# Minibinder edits against holo-[acyl-carrier-protein] synthase

The target is holo-[acyl-carrier-protein] synthase from Microbacteriaceae.

Target sequence: MTLRVHVGTDLVTISRIDAMTVKGGRDWLESIWTAQELAYSELRPDRLATRWAAKEATIKALGLGIGRIEPIDIEIVSTSGAAPSLRLSASAERRASEMKVTSMSVSLSHERDLALAYVALLAEE

Starting binder: GRRRRRSRFGDSEDDRLEYLRELIEDAPDELEKADAADALEVIRLYIILLKRIARKNAGQPEVREQAERAVDRLEREYRRVEREQRRQ

Structure prediction before any mutation:
Amino acid sequence: MTLRVHVGTDLVTISRIDAMTVKGGRDWLESIWTAQELAYSELRPDRLATRWAAKEATIKALGLGIGRIEPIDIEIVSTSGAAPSLRLSASAERRASEMKVTSMSVSLSHERDLALAYVALLAEE
Amino acid sequence: GRRRRRSRFGDSEDDRLEYLRELIEDAPDELEKADAADALEVIRLYIILLKRIARKNAGQPEVREQAERAVDRLEREYRRVEREQRRQ
């Protein structure tokens, strides 16, 4: 058995994400962030943007082109006192299964007007 | 001046078409403001919004089709910009 690490990173402008939430409204928000993510984020731009960056980083790590994986299918799970984790569904889960992903890690950061996410997926082969 | 007459997601097909036109008009302006590093982010954000509009309006062909055409154009632009950035 051979293990391979697949990585993805994404850096986003917080104020741009904030502007898009205003422009797109509730329907746009719900097309990208899960109900649990919206509840945790409390519509704070920094929290929304870091989770957007994490979804983008995950998509990059899964290695498919634009339009193949929907951001809503990647959930950043946040609990008090614990590091964030990833939960995949639908298109993202199917791709992770195809790649034989056995472990996933995510790290989030933000400073000033930038939000960053780094994702590592451990997969067989 | 006139006040905005329409919500983002109104009840009628005409309201939804007007909202869609405003979004499509905004995308070129946002791309002009974005530098090369930001262009992919801007394109992706608008693609997601337009895809949502198409899905929410599956029963309204003109709205759905106009949104889908805009998505197709932006996906092509995304691939073009992505190729150009990787060559650098």

All structures and binding changes described here are a computational model's predictions, not experimental observations.

## Arg6Phe

Binder Arg6 lies in a loop and makes no stable target contact. Arg6Phe is predicted to leave the binder about as able to bind, and the starting design remains the incumbent. The ring rests against target Arg26 and Leu29, apparently to little benefit.

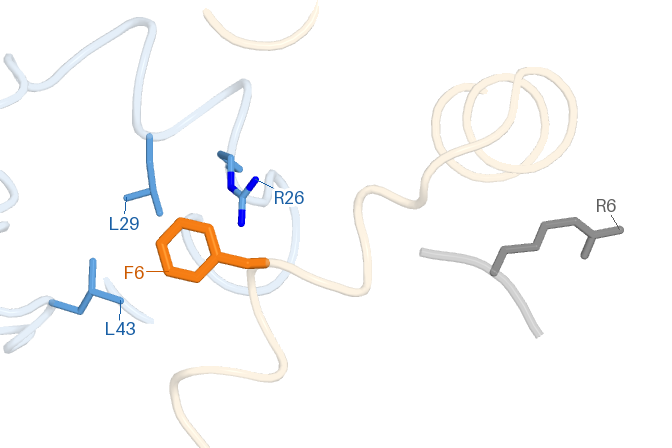
Arg6Phe near target Arg26, Leu29 and Leu43, with the old binder overlaid on the new pose (old side chain gray, new orange, target residues blue). Here and below, any dashes link polar atoms that lie close in one sampled model; only those that persist from model to model count as bonds in the text.

## Ile47Val

Binder Ile47, in helix 2, grazes target Ile66. The mutant shows improved predicted binding and becomes the incumbent. Valine grazes the same residue, while binder Leu49 loses contact with target Gly24. These contacts do not explain the gain.

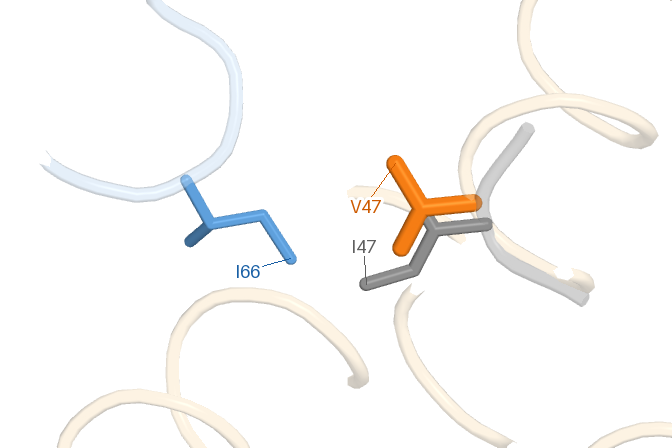
Ile47Val beside target Ile66.

## Phe9Ser

In the incumbent, the binder's loop residue Phe9 has no lasting hold on the target. Predicted binding stays roughly level with Phe9Ser, which is not kept. Serine makes no stable contact either, suggesting that the ring is dispensable.

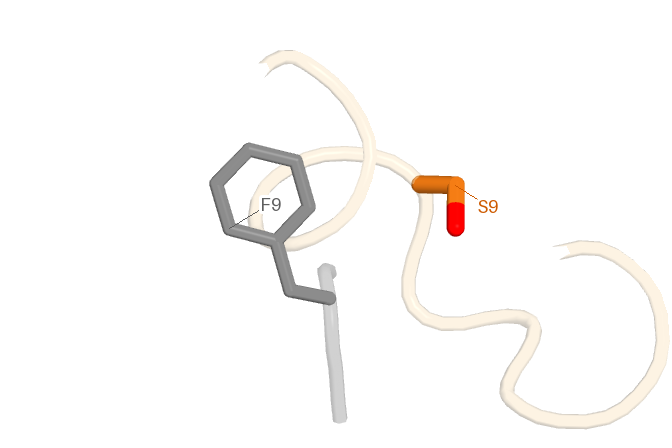
Phe9Ser, with the old binder overlaid on the new pose and no target residue close enough to draw.

## Glu41Leu, Leu45Lys, Tyr46Phe and Tyr78Phe

In binder helix 2, Glu41 touches target Val12 and Arg16, and Leu45 nestles among target Arg16, Ile17, Met20, Trp28 and Trp52. Binder Tyr46 meets target Met20 and hydrogen-bonds to Lys23, while binder Tyr78, in helix 3, touches target Ile66.

Relative to the incumbent, this mutant is predicted to bind far worse, and it is discarded. The model cannot place it reliably on the target. Burying lysine's charge in a largely hydrophobic pocket is a plausible cause, although the four edits cannot be separated.

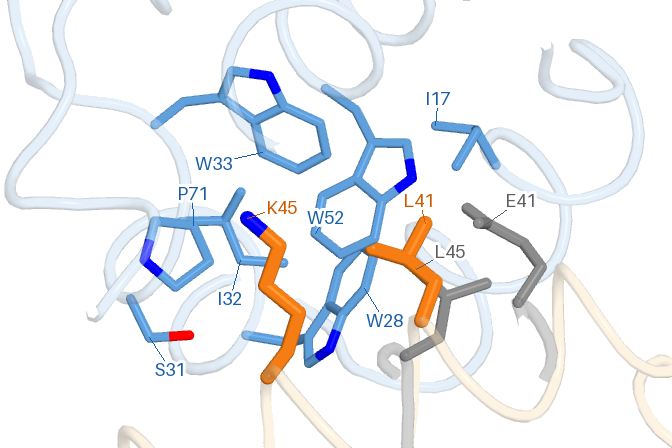
Leu45Lys and Glu41Leu, with the mutant overlaid on the earlier pose, and target residues including Ile17, Trp28, Ile32 and Trp52.

## Ile43Val

Binder Ile43, in helix 2, only brushes target Ile66. With Ile43Val in place, the binder is expected to bind worse, so isoleucine stays. No reliable bound arrangement emerges. So light a contact hardly explains the loss; the missing methyl group may instead support the binder's own fold.

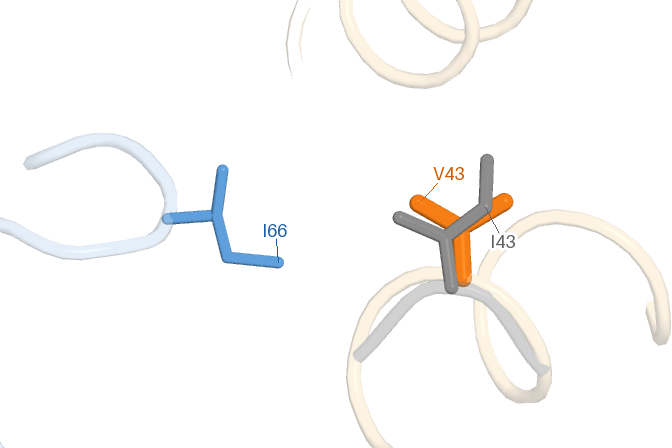
Ile43Val beside target Ile66.

## Arg6Phe, Asp38Glu, Glu41Asp and Arg52Phe

Binder Arg6 has no stable target partner. In binder helix 2, Asp38 forms a salt bridge with target Arg16, and Glu41 touches target Val12 and Arg16. Binder Arg52 lies against target Asp27 and Ser31, hydrogen-bonding to the former's backbone.

With these edits installed, the design is predicted to be a far superior binder, and it becomes the incumbent. The binder shifts on the target. Its Glu38 keeps the salt bridge and reaches a target strand, touching Val12 and hydrogen-bonding to the side chain and backbone of Thr13. Binder Asp41 hydrogen-bonds to target Trp52, despite the nearby negative charges of target Asp10 and Glu56.

Binder Phe52 covers target Asp27 and Trp28, and binder Phe6 meets target Gly25, Arg26 and Leu29. Binder Glu30 also gains a salt bridge to target Arg16. The new polar network and aromatic packing may both help, but no single edit can take the credit.

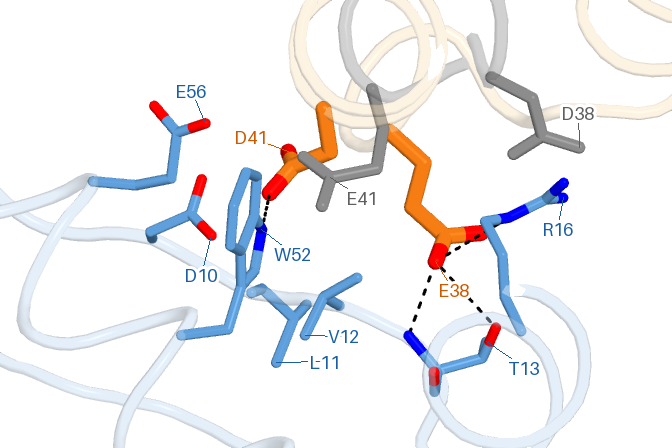
Glu41Asp and Asp38Glu among target Asp10, Val12, Thr13, Arg16, Trp52 and Glu56.

## Asp41Glu

Binder Asp41 touches target Val12 and hydrogen-bonds to target Trp52, close to two target carboxylates. Asp41Glu is predicted to leave the binder less able to bind and is dropped.

The binder moves, and Glu41 trades the target Trp52 bond for a salt bridge to target Arg16 and a bond to the target Thr13 backbone. Binder Glu38 loses its own bond to that backbone. The longer acid seems to compete with its neighbour, whereas aspartate lets each have separate partners.

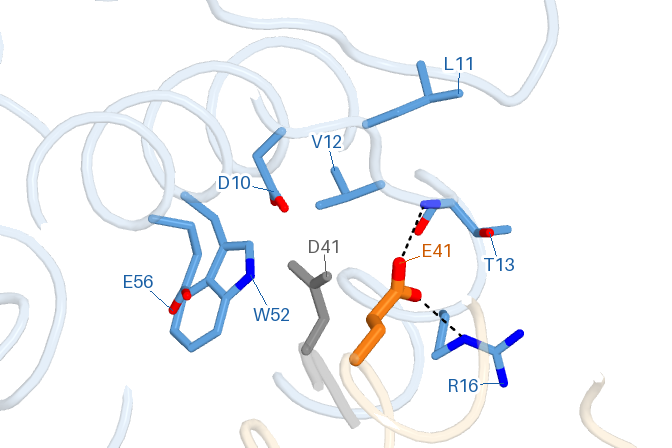
Asp41Glu among target Asp10, Val12, Thr13, Arg16, Trp52 and Glu56.

## Asp41Trp

This edit replaces the same binder aspartate, the partner of target Val12 and Trp52, with a large aromatic residue. The mutant shows sharply reduced predicted binding, and Asp41 is retained. Tryptophan contacts target Val12, Arg16 and Ile17 but forfeits the hydrogen bond, and binder Glu38 loses its backbone bond to target Thr13. As with glutamate, a larger side chain appears to crowd the polar network.

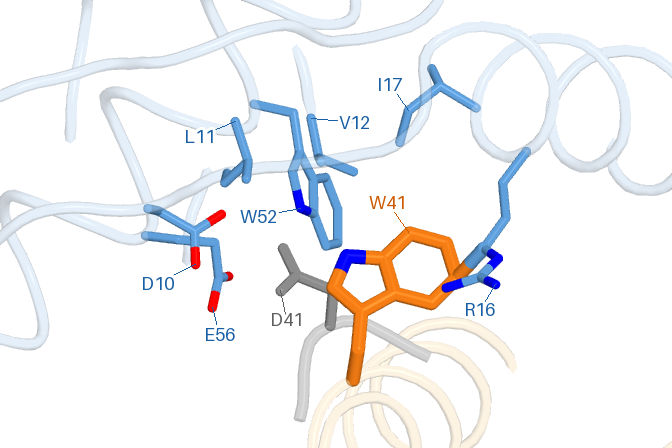
Asp41Trp among target Val12, Arg16, Ile17 and Trp52.

## Lys33Glu

Binder Lys33, in helix 1, has no persistent target contact. Modelled binding holds about steady with Lys33Glu, and the incumbent stands. Glutamate finds no partner either, which probably explains why the charge reversal is tolerated.

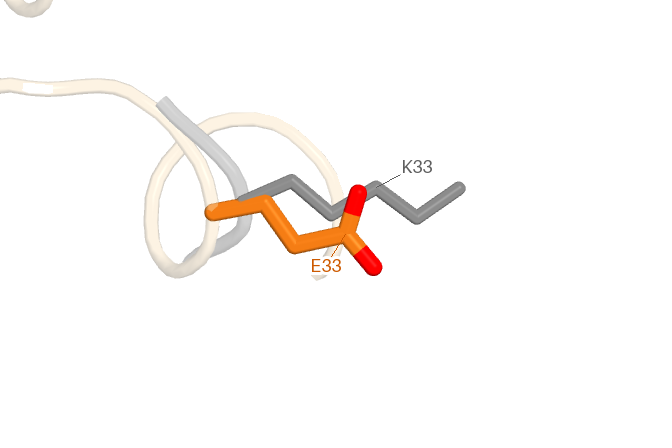
Lys33Glu, with no target residue close enough to draw.

## Ile48Ser

Binder Ile48, in helix 2, sits against target Trp28, Ile32, Trp52 and Pro71. Relative to the incumbent, Ile48Ser is predicted to bind better, and it is carried forward.

Serine exchanges that packing for a hydrogen bond to target Trp28. Binder Leu45 gains contact with target Arg16, binder Leu49 with target Met20, and binder Lys51 forms a salt bridge with target Glu70. A small hydroxyl side chain may satisfy the indole NH while letting the helix settle more snugly.

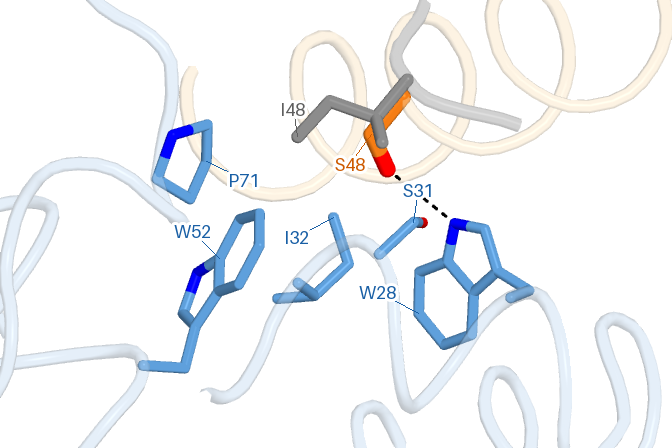
Ile48Ser among target Trp28, Ser31, Ile32, Trp52 and Pro71.

## Phe6Arg, Asp14Ala, Ser48Thr and Phe52Arg

Binder Phe6 touches target Gly25, and binder Asp14, in helix 1, has no stable target contact. Binder Ser48 bonds to target Trp28, while binder Phe52 covers target Asp27, Trp28 and Ser31. With all four edits, the binder is expected to bind far worse, and none is kept.

Binder Arg6 and Ala14 find no steady partners. Binder Thr48 touches target Ile32 without bonding to Trp28, and binder Arg52 bonds to the target Asp27 backbone but leaves Trp28. Binder Asp41 also loses its bond to target Trp52. Weaker engagement of both tryptophans may be responsible, though no edit is isolated.

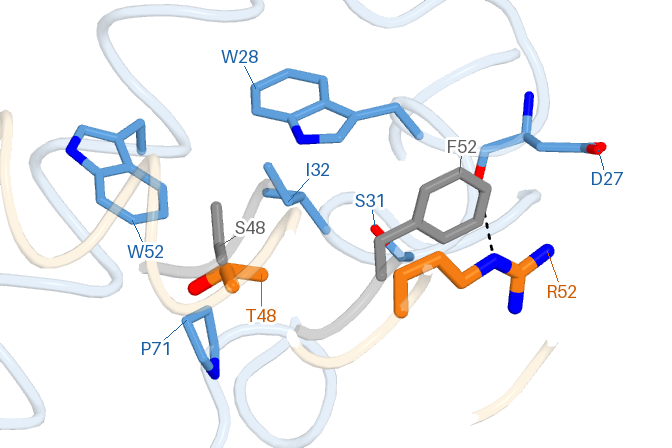
Phe52Arg and Ser48Thr among target Asp27, Trp28, Ser31, Ile32 and Trp52.

## Val42Ile

Binder Val42, in helix 2, leans on target Arg16. With Val42Ile installed, the design is predicted to be an inferior binder, so valine stays. Isoleucine keeps that contact, but binder Glu38 loses its hold on target Val12 and Thr13. The extra methyl group may nudge this end of the helix away from the strand.

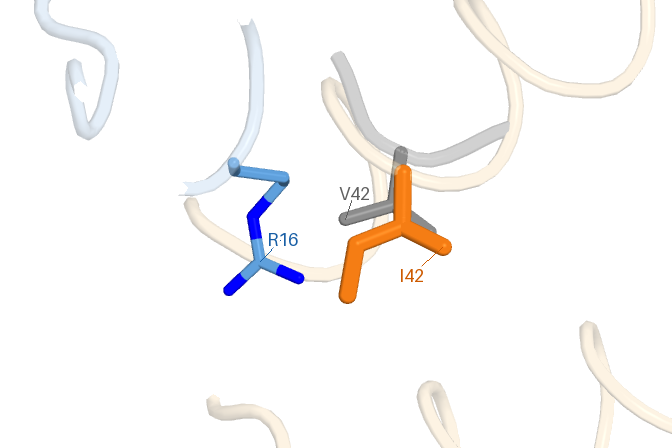
Val42Ile beside target Arg16.

## Arg8Tyr

The binder's loop residue Arg8 touches target Gly24 and forms a salt bridge with target Asp27. Arg8Tyr is predicted to leave binding about as strong and is not adopted. Tyrosine keeps neither contact, suggesting that this loop's salt bridge contributes little.

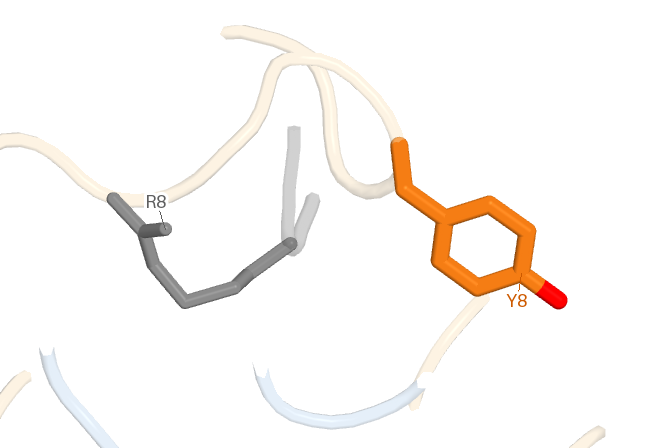
Arg8Tyr, with the old binder overlaid on the new pose and no target residue close enough to draw.

## Asp41Glu, Val47Ile, Asn57Ser and Arg79Glu

Binder Asp41 touches target Val12 and bonds to target Trp52. Binder Val47 and, from helix 3, Arg79 both contact target Ile66, while binder Asn57 in helix 2 has no stable partner. The mutant shows reduced predicted binding and is set aside.

Binder Ile47 and Glu79 still touch target Ile66, and binder Ser57 remains unengaged. Binder Glu41 pairs with target Arg16 and takes over the bonds to target Thr13 from binder Glu38. This echoes the single Asp41Glu mutant, although reversing the earlier Ile47Val edit may also contribute.

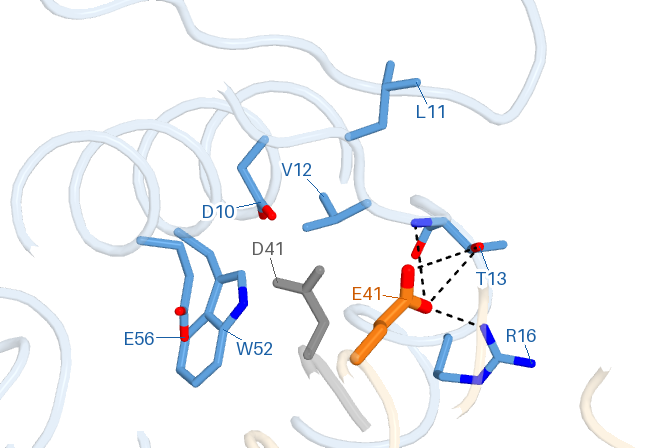
Asp41Glu among target Asp10, Val12, Thr13, Arg16, Trp52 and Glu56.

## Arg8Tyr, Leu49Met, Glu75Asp and Tyr78Arg

Binder Arg8 contacts target Gly24 and Asp27. Binder Leu49, in helix 2, lies against target Met20, Lys23, Gly24 and Trp28, and binder Glu75 and Tyr78, in helix 3, touch target Ile66. Predicted binding drops steeply with these edits, and the incumbent stands.

Binder Tyr8 and Asp75 lack stable contacts, whereas binder Met49 and Arg78 keep their predecessors' partners. Binder Arg79 loses target Ile66. Since Arg8Tyr alone is roughly neutral, the likelier causes are looser packing around target Ile66 or methionine's greater flexibility.

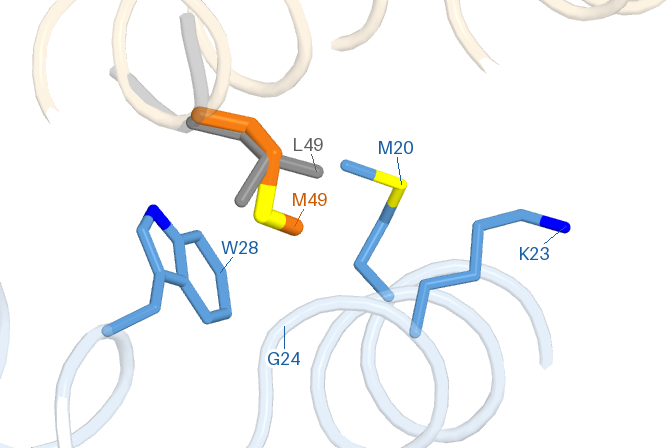
Leu49Met among target Met20, Lys23, Gly24 and Trp28.

## Leu45Ile

Binder Leu45 fills the pocket formed by target Arg16, Ile17, Met20, Trp28 and Trp52. Relative to the incumbent, Leu45Ile is predicted to bind far worse, and leucine is retained. Isoleucine no longer reaches target Trp28, and binder Leu49 loses target Gly24. Branching nearer the backbone probably spoils the fit, so hydrophobicity alone seems insufficient.

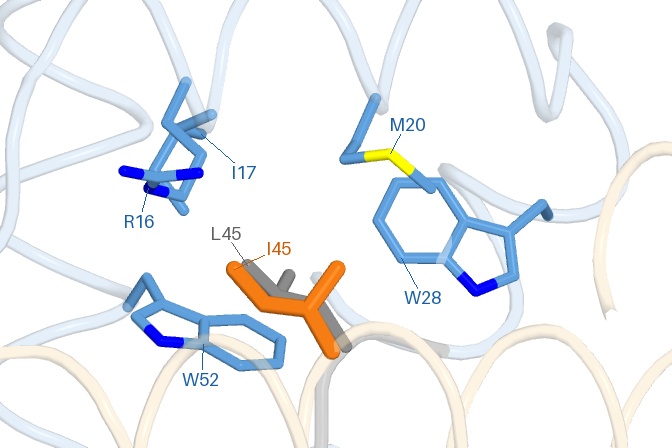
Leu45Ile among target Arg16, Ile17, Met20, Trp28 and Trp52.

## The final design and what the predictions favor

The best design carries Arg6Phe, Asp38Glu, Glu41Asp, Ile47Val, Ile48Ser and Arg52Phe. It is predicted to bind far better than the start, with a confidently modelled interface.

Final binder: GRRRRFSRFGDSEDDRLEYLRELIEDAPDELEKADAAEALDVIRLYVSLLKFIARKNAGQPEVREQAERAVDRLEREYRRVEREQRRQ

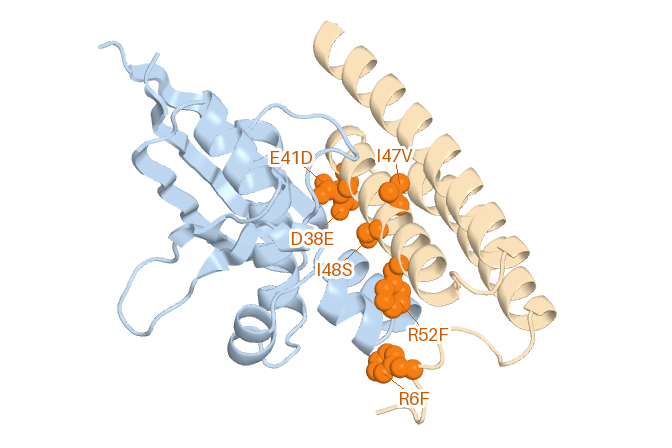
The final complex, with the target pale blue, the binder pale orange and side chains that differ from the start as orange spheres.

The predictions favor an interface carried by binder helix 2, with leucine at 45 in the target's hydrophobic pocket. They favor a short acid at binder position 41 for target Trp52, a small hydroxyl at 48 for target Trp28, valine at 42 and 47, and isoleucine at 43. Binder Glu38, which bridges target Thr13 and Arg16, and binder Phe52, against target Trp28, accompany the large predicted gain but are never tested alone.

Around this core, binder Arg44 and Lys51 pair with target Glu56 and Glu70, binder helix 1 offers acids to target Arg16 and Lys23, and helix 3 covers target Ile66. Binder positions 6, 8, 9 and 33 tolerate the single edits tried. The predictions disfavor added bulk at binder positions 41 and 42, isoleucine and probably a charge at 45, and edits that pull binder Glu38 away from target Thr13.